Designing a minibinder against a RidA family protein

The target is a RidA family protein from Streptomyces longisporoflavus.

Target sequence: MTYLVRRVKSGGPWEEAIGYSRAVELPNGLVMVSGCTSVVDGVIDAGTPYEQAKNAFQVAFDALKKLGLGREHVVRTRMYLTHARDVEEVGRAHKELFDDVRPAASLLIVSGFIDPSLVVEVEVEAYGPRAGDRE

Starting binder: RNIFVVEVRDRETRALLVRIFVIRDGERIERGLGDVDAGVITATFSPEDLAGDPRVTVYIMPSKVVEIPSVEVRHNDDGSVTVRLRVRRRQ

Computed backbone of the complex, before any changes:
């Protein structure tokens, strides 16, 4: 059994400024992905709340892929919204992505994010065999 | 003081914008905003914006869409700091 913690880096400005990882994998196969926002090809995409949710989850899925996991391994989601009026369309995005997975989920209203064009942030936790243990 | 540079695709116009800001005492203080197609984006931060610490580090969000080939930092005689970015779309 290994006790090593693996880390994923994405090279974003916040990782260096604040000192965090895109994702962390524990020895038992639990993966925690840091908060993701609507970033496409390194640019904040200030789309609709639905589009921002979909893009933000895709950033999280891309991080999971680097650890050999995917959407089907997600066991926990948290959705942070700046406006309660956006709950239904963000919920629709979540249902489209996870209706066949059914993770534990929270949806919260927050005062804002670092960039004012962002209205959604998400975090995920995933669970599965580590890549070296899958066989 | 950390100066942050982020690129944003505007919701309504779909224009590629670059924002230049600091965070001081939990407040986002933005002094630069421009369209990538303008080619140059400038921000000047007062000593108050920098909380009296003119030693700056510029953090740039990496992008597959926007290139920032040069970053110039000038410490002005009045204690302000000017950041000037050359910007262009990646080919």
């Amino acid at each position: 059994m290994t006790y090593l913690v693996r880390r994923v880096k994405s090279g974003g400005p916040w990782e260096e400024a604040i000192g965090y990882s895109r994702a962390v994998e524990l020895p038992n196969g639990l993966v925690m992905v840091s908060g993701c926002t609507s970033v496409v090809d390194g640019v904040i995409d200030a789309g609709t709340p639905y589009e921002q949710a979909k893009n933000a989850f895709q950033v999280a899925f891309d991080a999971l892929k680097k650890l050999g996991l995917g959407r089907e391994h997600v066991v926990r989601t948290r959705m942070y919204l700046t406006h309660a009026r956006d709950v239904e369309e963000v919920g629709r995005a979540h249902k489209e992505l996870f209706d066949d997975v059914r993770p534990a989920a929270s949806l919260l209203i927050v005062s804002g994010f670092i960039d004012p064009s962002l209205v959604v942030e998400v975090e995920v936790e995933a669970y599965g065999p580590r890549a070296g243990d899958r066989e | 003081r950390n100066i942050f540079v982020v690129e944003v695709r505007d919701r309504e116009t779909r224009a590629l914008l670059v924002r230049i800001f600091v965070i001081r005492d939990g407040e986002r203080i933005e002094r630069g905003l421009g369209d990538v197609d303008a080619g140059v984006i400038t921000a000047t931060f007062s000593p108050e914006d920098l909380a009296g610490d003119p030693r700056v580090t510029v953090y740039i969000m990496p992008s597959k869409v926007v290139e920032i080939p040069s970053v110039e930092v000038r410490h002005n005689d009045d204690g302000s700091v000017t950041v000037r970015l050359r910007v262009r779309r990646r080919q």

All structures and outcomes here are computed, not measured, and real binding may differ.

1. Binder Pro62 changes to Lys, and Asp77 to Pro. Pro62 grazes target Gly11, Gly12, Pro13 and Gly42, while Asp77 has no lasting contact. Swapping in the pair is predicted to leave the binder about equally good. Lys62 only brushes target Gly11 and Gly42, and Pro77 makes no stable contact, so little seems at stake. The starting design remains the baseline.

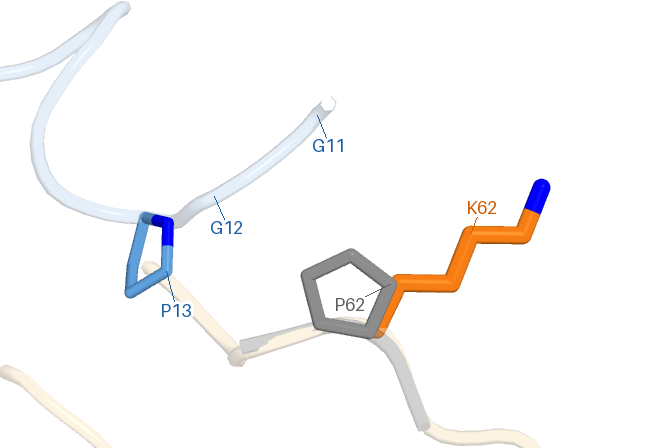
Pro62 to Lys near target Gly11, Gly12 and Pro13, with the old side chain gray, the new one orange and the target blue. Each close-up shows one of several predicted models, with close polar atoms joined by dashes; the text follows the consensus of the predictions, so the two can differ.

2. Binder Glu7 changes to Tyr, and Met61 to Gln. Glu7, on the first strand, rests against target Val43 and forms a backbone hydrogen bond with Ile44. Met61, in a loop, touches target Pro13, Val39, Gly42, Val43 and Ile44. Here the changes raise predicted binding. Tyr7 keeps the old contacts, and its ring may suit the nonpolar valine better than a carboxylate does. Gln61 retains only Pro13 and Gly42. Elsewhere, binder Leu16 gains target Val43, binder Arg19 gains target Pro116, and binder Ile23 loses target Ile114. This variant alone cannot divide the credit, but it becomes the baseline.

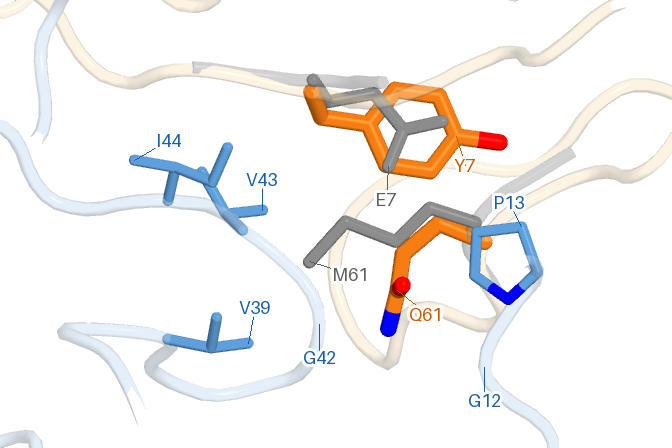
Glu7 to Tyr and Met61 to Gln, with target Pro13, Val39, Gly42, Val43 and Ile44.

3. Binder Ser63 changes to Asn. This loop serine hydrogen-bonds to the backbone of target Asp41 and lies against Gly42. Checked in silico, the change looks like a downgrade. Asn63 still meets Gly42 but loses the hydrogen bond, perhaps because the larger side chain fits poorly so near the target's backbone. The baseline stands.

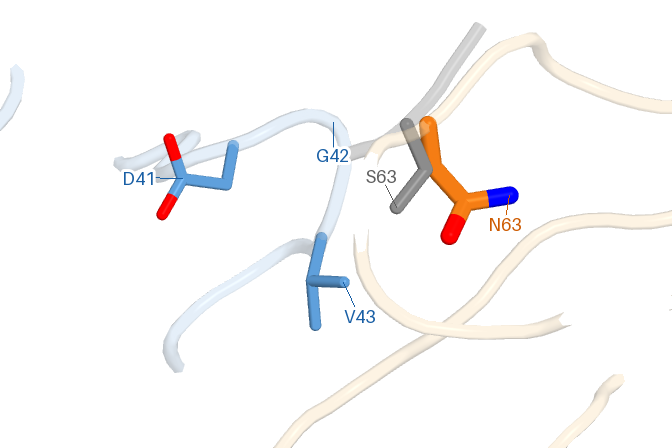
Ser63 to Asn beside target Asp41, Gly42 and Val43.

4. Binder Arg11 changes to Asn, and Phe21 to Pro. Arg11 lies along target Ala46 and Gly47 and hydrogen-bonds to their backbone, while Phe21 contacts target Trp14 and Ile114. Swapping in both is expected to leave a much weaker binder, and the baseline stays. The model cannot place the variant reliably. Asn may be too short to replace Arg, and proline may disrupt the second strand; either could be responsible.

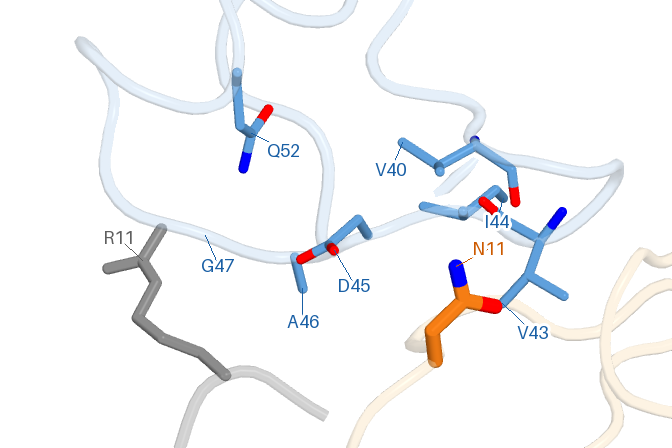
Arg11 to Asn, laid onto the baseline's pose near target Asp45, Ala46 and Gly47.

5. Binder Arg11, on the target's Ala46 and Gly47 loop, changes alone to Asp. Here predicted binding falls sharply, and the baseline is kept. No trustworthy complex emerges. Aspartate is short, cannot donate hydrogen bonds to backbone carbonyls, and may be repelled by target Asp45 nearby.

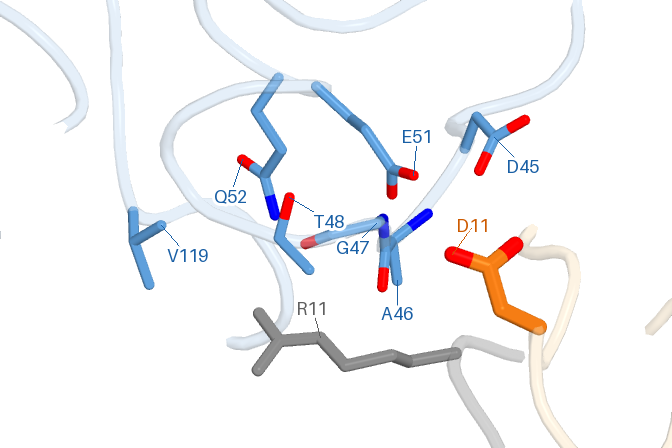
Arg11 to Asp, laid onto the baseline's pose near target Asp45, Ala46, Gly47 and Thr48.

6. Binder Arg28 changes to Tyr, and Ser63 to His. Arg28, on the third strand, forms a salt bridge with target Asp115, hydrogen-bonds to the Ile114 backbone and touches Pro116. Ser63 bonds to target Asp41. In silico, the pair looks like a major downgrade, so the baseline holds. The binder's position becomes uncertain. Tyr cannot form the salt bridge and His may crowd the loop, but their effects are not separated.

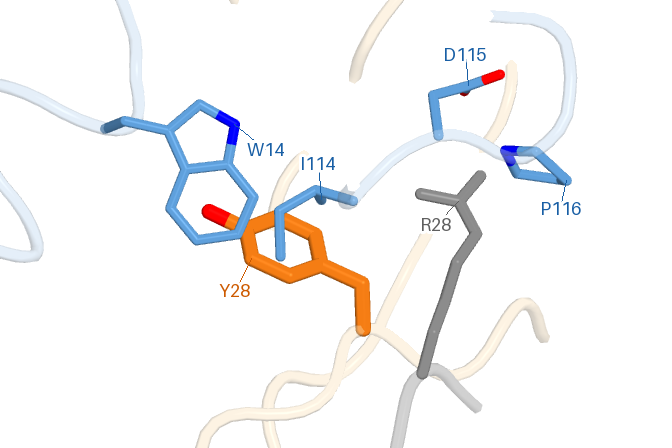
Arg28 to Tyr, laid onto the baseline's pose with target Ile114, Asp115 and Pro116.

7. Binder Arg11 changes to Ser, at the contact with target Ala46 and Gly47. Swapping in Ser is predicted to weaken binding greatly, leaving the baseline in place. The model finds no convincing arrangement. Since serine is neutral, repulsion cannot be the whole story at this position; arginine's reach and hydrogen bonding probably matter.

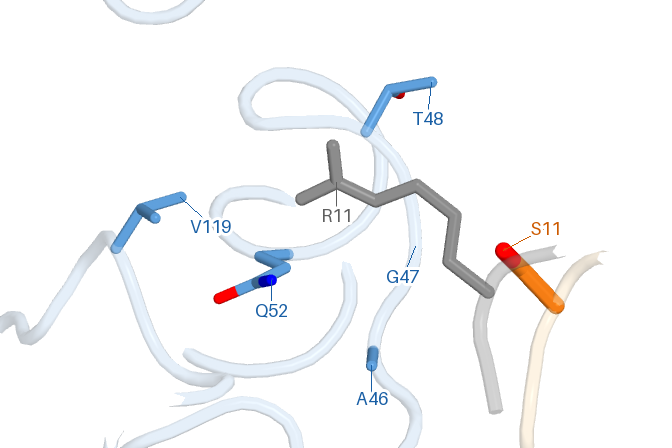
Arg11 to Ser, laid onto the baseline's pose near target Ala46, Gly47 and Thr48.

8. Binder Gln61, which touches target Pro13 and Gly42, changes back to Met. Here predicted binding holds steady. Met61 adds target Val39 and Val43, yet the broader contact brings no clear benefit. This points to Tyr7 as the source of the gain in variant 2. The baseline keeps Gln61.

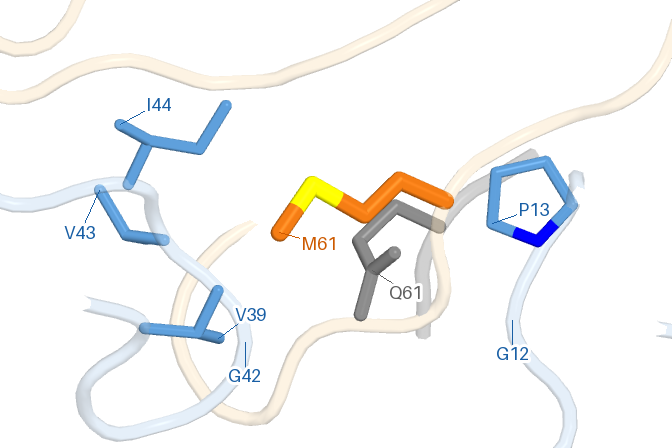
Gln61 to Met among target Pro13, Val39, Gly42 and Val43.

9. Binder Phe4 changes to Trp, and Phe21 to Ala. Phe4 sits against target Pro13, Trp14 and Ala17 on a helix, and Phe21 against Trp14 and Ile114. Checked computationally, the pair looks like a wash, and is not carried forward. Trp4 keeps Trp14 and Ala17, while Ala21 loses steady contact. Either Phe21 contributes little or the larger ring at position 4 compensates.

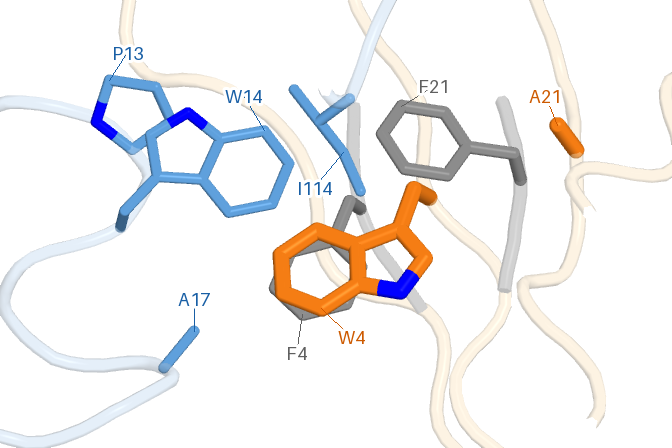
Phe4 to Trp and Phe21 to Ala, with target Pro13, Trp14, Ala17 and Ile114.

10. Binder Leu16, on the second strand and touching target Val43, changes to Arg. Swapping in Arg is expected to leave a far weaker binder, so the baseline stays. The complex is no longer predicted with confidence. A charged group is probably a poor partner for the nonpolar valine.

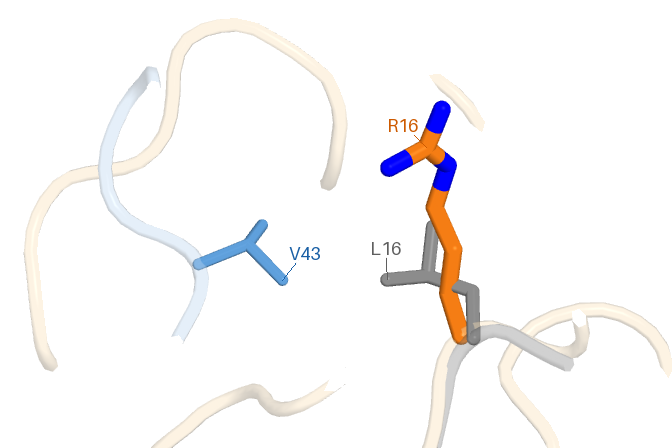
Leu16 to Arg, laid onto the baseline's pose beside target Val43.

11. Binder Tyr7 changes to Pro. The tyrosine covers target Val43, and its backbone pairs with Ile44. Here modelled binding drops steeply, and the baseline is retained. Pro7 keeps both contacts, though binder Arg19 loses target Pro116, so the contacts hardly explain the drop. Proline lacks both the aromatic ring and a backbone NH, and may strain the pairing strand.

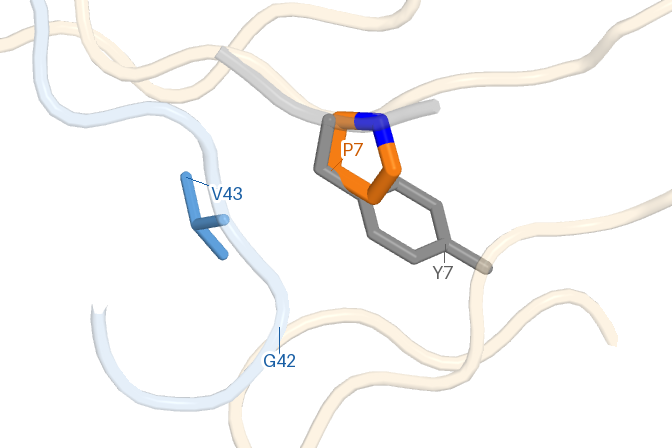
Tyr7 to Pro beside target Gly42 and Val43.

12. Binder Asn2 changes to Tyr, and Val65 to Ile. Asn2 just skims target Ala17, and Val65 rests on target Val43. In silico, this looks like a large downgrade, and the baseline stands. Tyr2 skims target Glu16 and Ala17, Ile65 still meets Val43, and binder Tyr59 loses target Ala17. These small shifts do not account for the result, and neither change can be singled out.

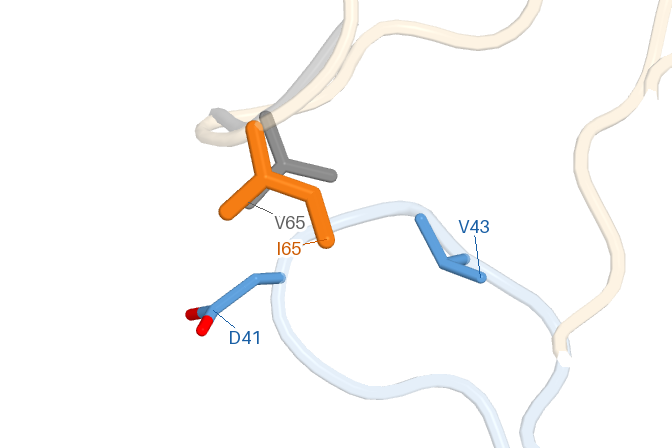
Val65 to Ile near target Asp41 and Val43.

13. Binder Arg9 changes to Phe, and Arg11 to Lys. The backbone of Arg9 hydrogen-bonds with target Ile44 and Ala46, and Arg11 holds Ala46 and Gly47. Swapping in both is predicted to leave a much weaker binder, with no dependable placement on the target. Lysine keeps the charge but lacks arginine's broad hydrogen-bonding group, which may matter, although Phe9 could also be responsible. The baseline is unchanged.

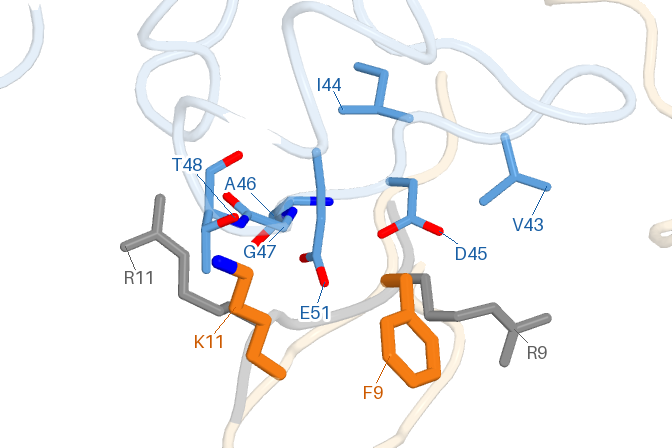
Arg9 to Phe and Arg11 to Lys, laid onto the baseline's pose along target Ile44, Asp45, Ala46 and Gly47.

14. Binder Arg28 changes to Gln, and Lys64 to Tyr. Arg28 engages target Ile114, Asp115 and Pro116, while Lys64 lies against target Asp41 and bonds to it backbone to backbone. Here the changes lower predicted binding severely, and the baseline stays. The model cannot settle on a complex. Each change removes a positive charge beside a target aspartate, a plausible cost, but neither is tested alone.

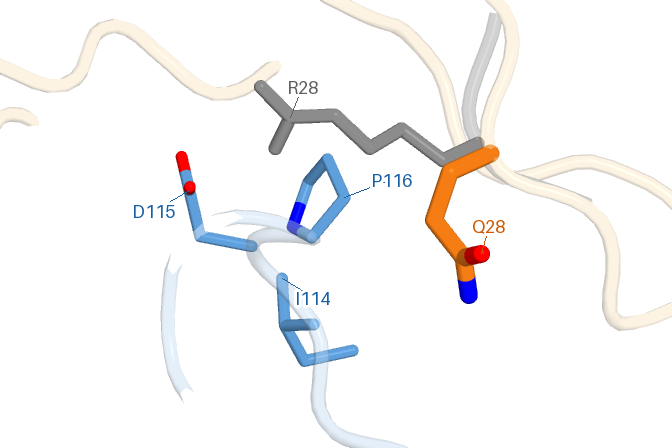
Arg28 to Gln, laid onto the baseline's pose with target Ile114, Asp115 and Pro116.

15. Binder Ser63, which bonds to target Asp41 and touches Gly42, changes to Gly. Checked in the model, it looks like a wash, so the baseline keeps Ser. Gly63 has only a faint contact with Asp41. Binder Arg9 gains target Asp45, while binder Arg19 and Arg28 lose target Pro116. The hydrogen bond thus seems dispensable, and the trouble with Asn was more likely its size.

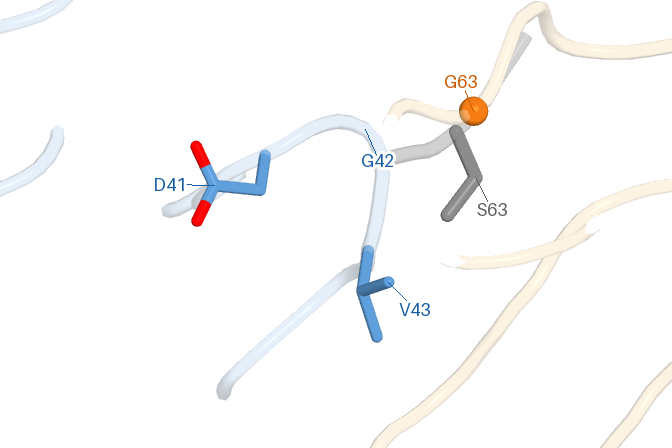
Ser63 to Gly beside target Asp41, Gly42 and Val43.

16. Binder Leu16, the neighbor of target Val43, changes to Glu. Swapping in Glu is expected to weaken the binder greatly, and the baseline holds. No reliable complex is found. Both charges fare badly here, suggesting that the position needs a nonpolar side chain, whether for the valine or for the binder's own fold.

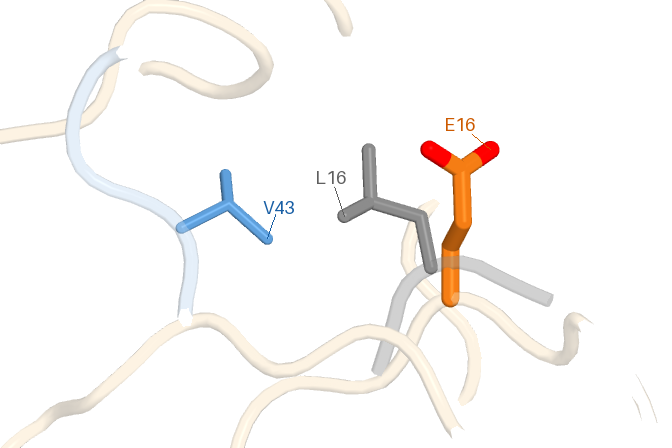
Leu16 to Glu, laid onto the baseline's pose beside target Val43.

17. Binder Tyr59 changes to Arg. On the fifth strand, the tyrosine touches target Pro13, Glu16 and Ala17. Here the change raises predicted binding greatly, and the variant becomes the baseline. Arg59 keeps Pro13 and Glu16. Binder Arg11 gains target Thr48, binder Ile23 regains target Ile114, and binder Arg19 loses target Pro116. A positive charge probably suits target Glu16, although no salt bridge is seen.

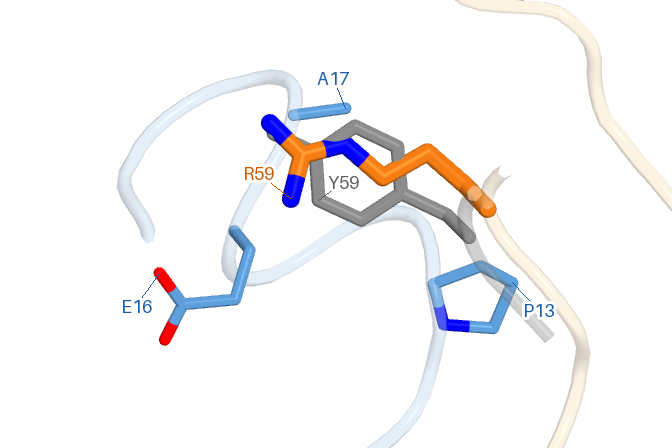
Tyr59 to Arg with target Pro13, Glu16 and Ala17.

The best design is variant 17, which carries Glu7 to Tyr, Tyr59 to Arg and Met61 to Gln. It is predicted to bind far better than the start, with a confidently modelled interface.

Final binder: RNIFVVYVRDRETRALLVRIFVIRDGERIERGLGDVDAGVITATFSPEDLAGDPRVTVRIQPSKVVEIPSVEVRHNDDGSVTVRLRVRRRQ

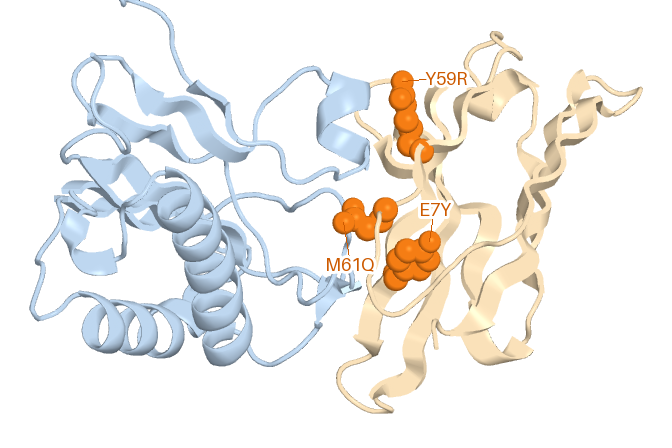
The final complex, with the target pale blue, the binder pale orange and side chains that differ from the start as orange spheres.

The predictions favor a binder whose first strand pairs, through positions 7 and 9, with the backbone of target Ile44 and Ala46. Around target Val43 they favor Tyr7 and a nonpolar Leu16, with Val65 alongside. Binder Phe4, Phe21 and Ile23 cover target Trp14, though this patch tolerates some rearrangement.

They also favor arginine at binder position 11, against target Ala46 to Thr48, and at 59, beside target Glu16. Binder Arg28 at target Asp115 and Lys64 at target Asp41 seem worth keeping, though they were changed only in pairs. Binder position 63 does best when small, while 61 accepts Gln or Met. The changes to avoid, by these predictions, are proline at 7, a short side chain at 11, a charge at 16 and added bulk at 63.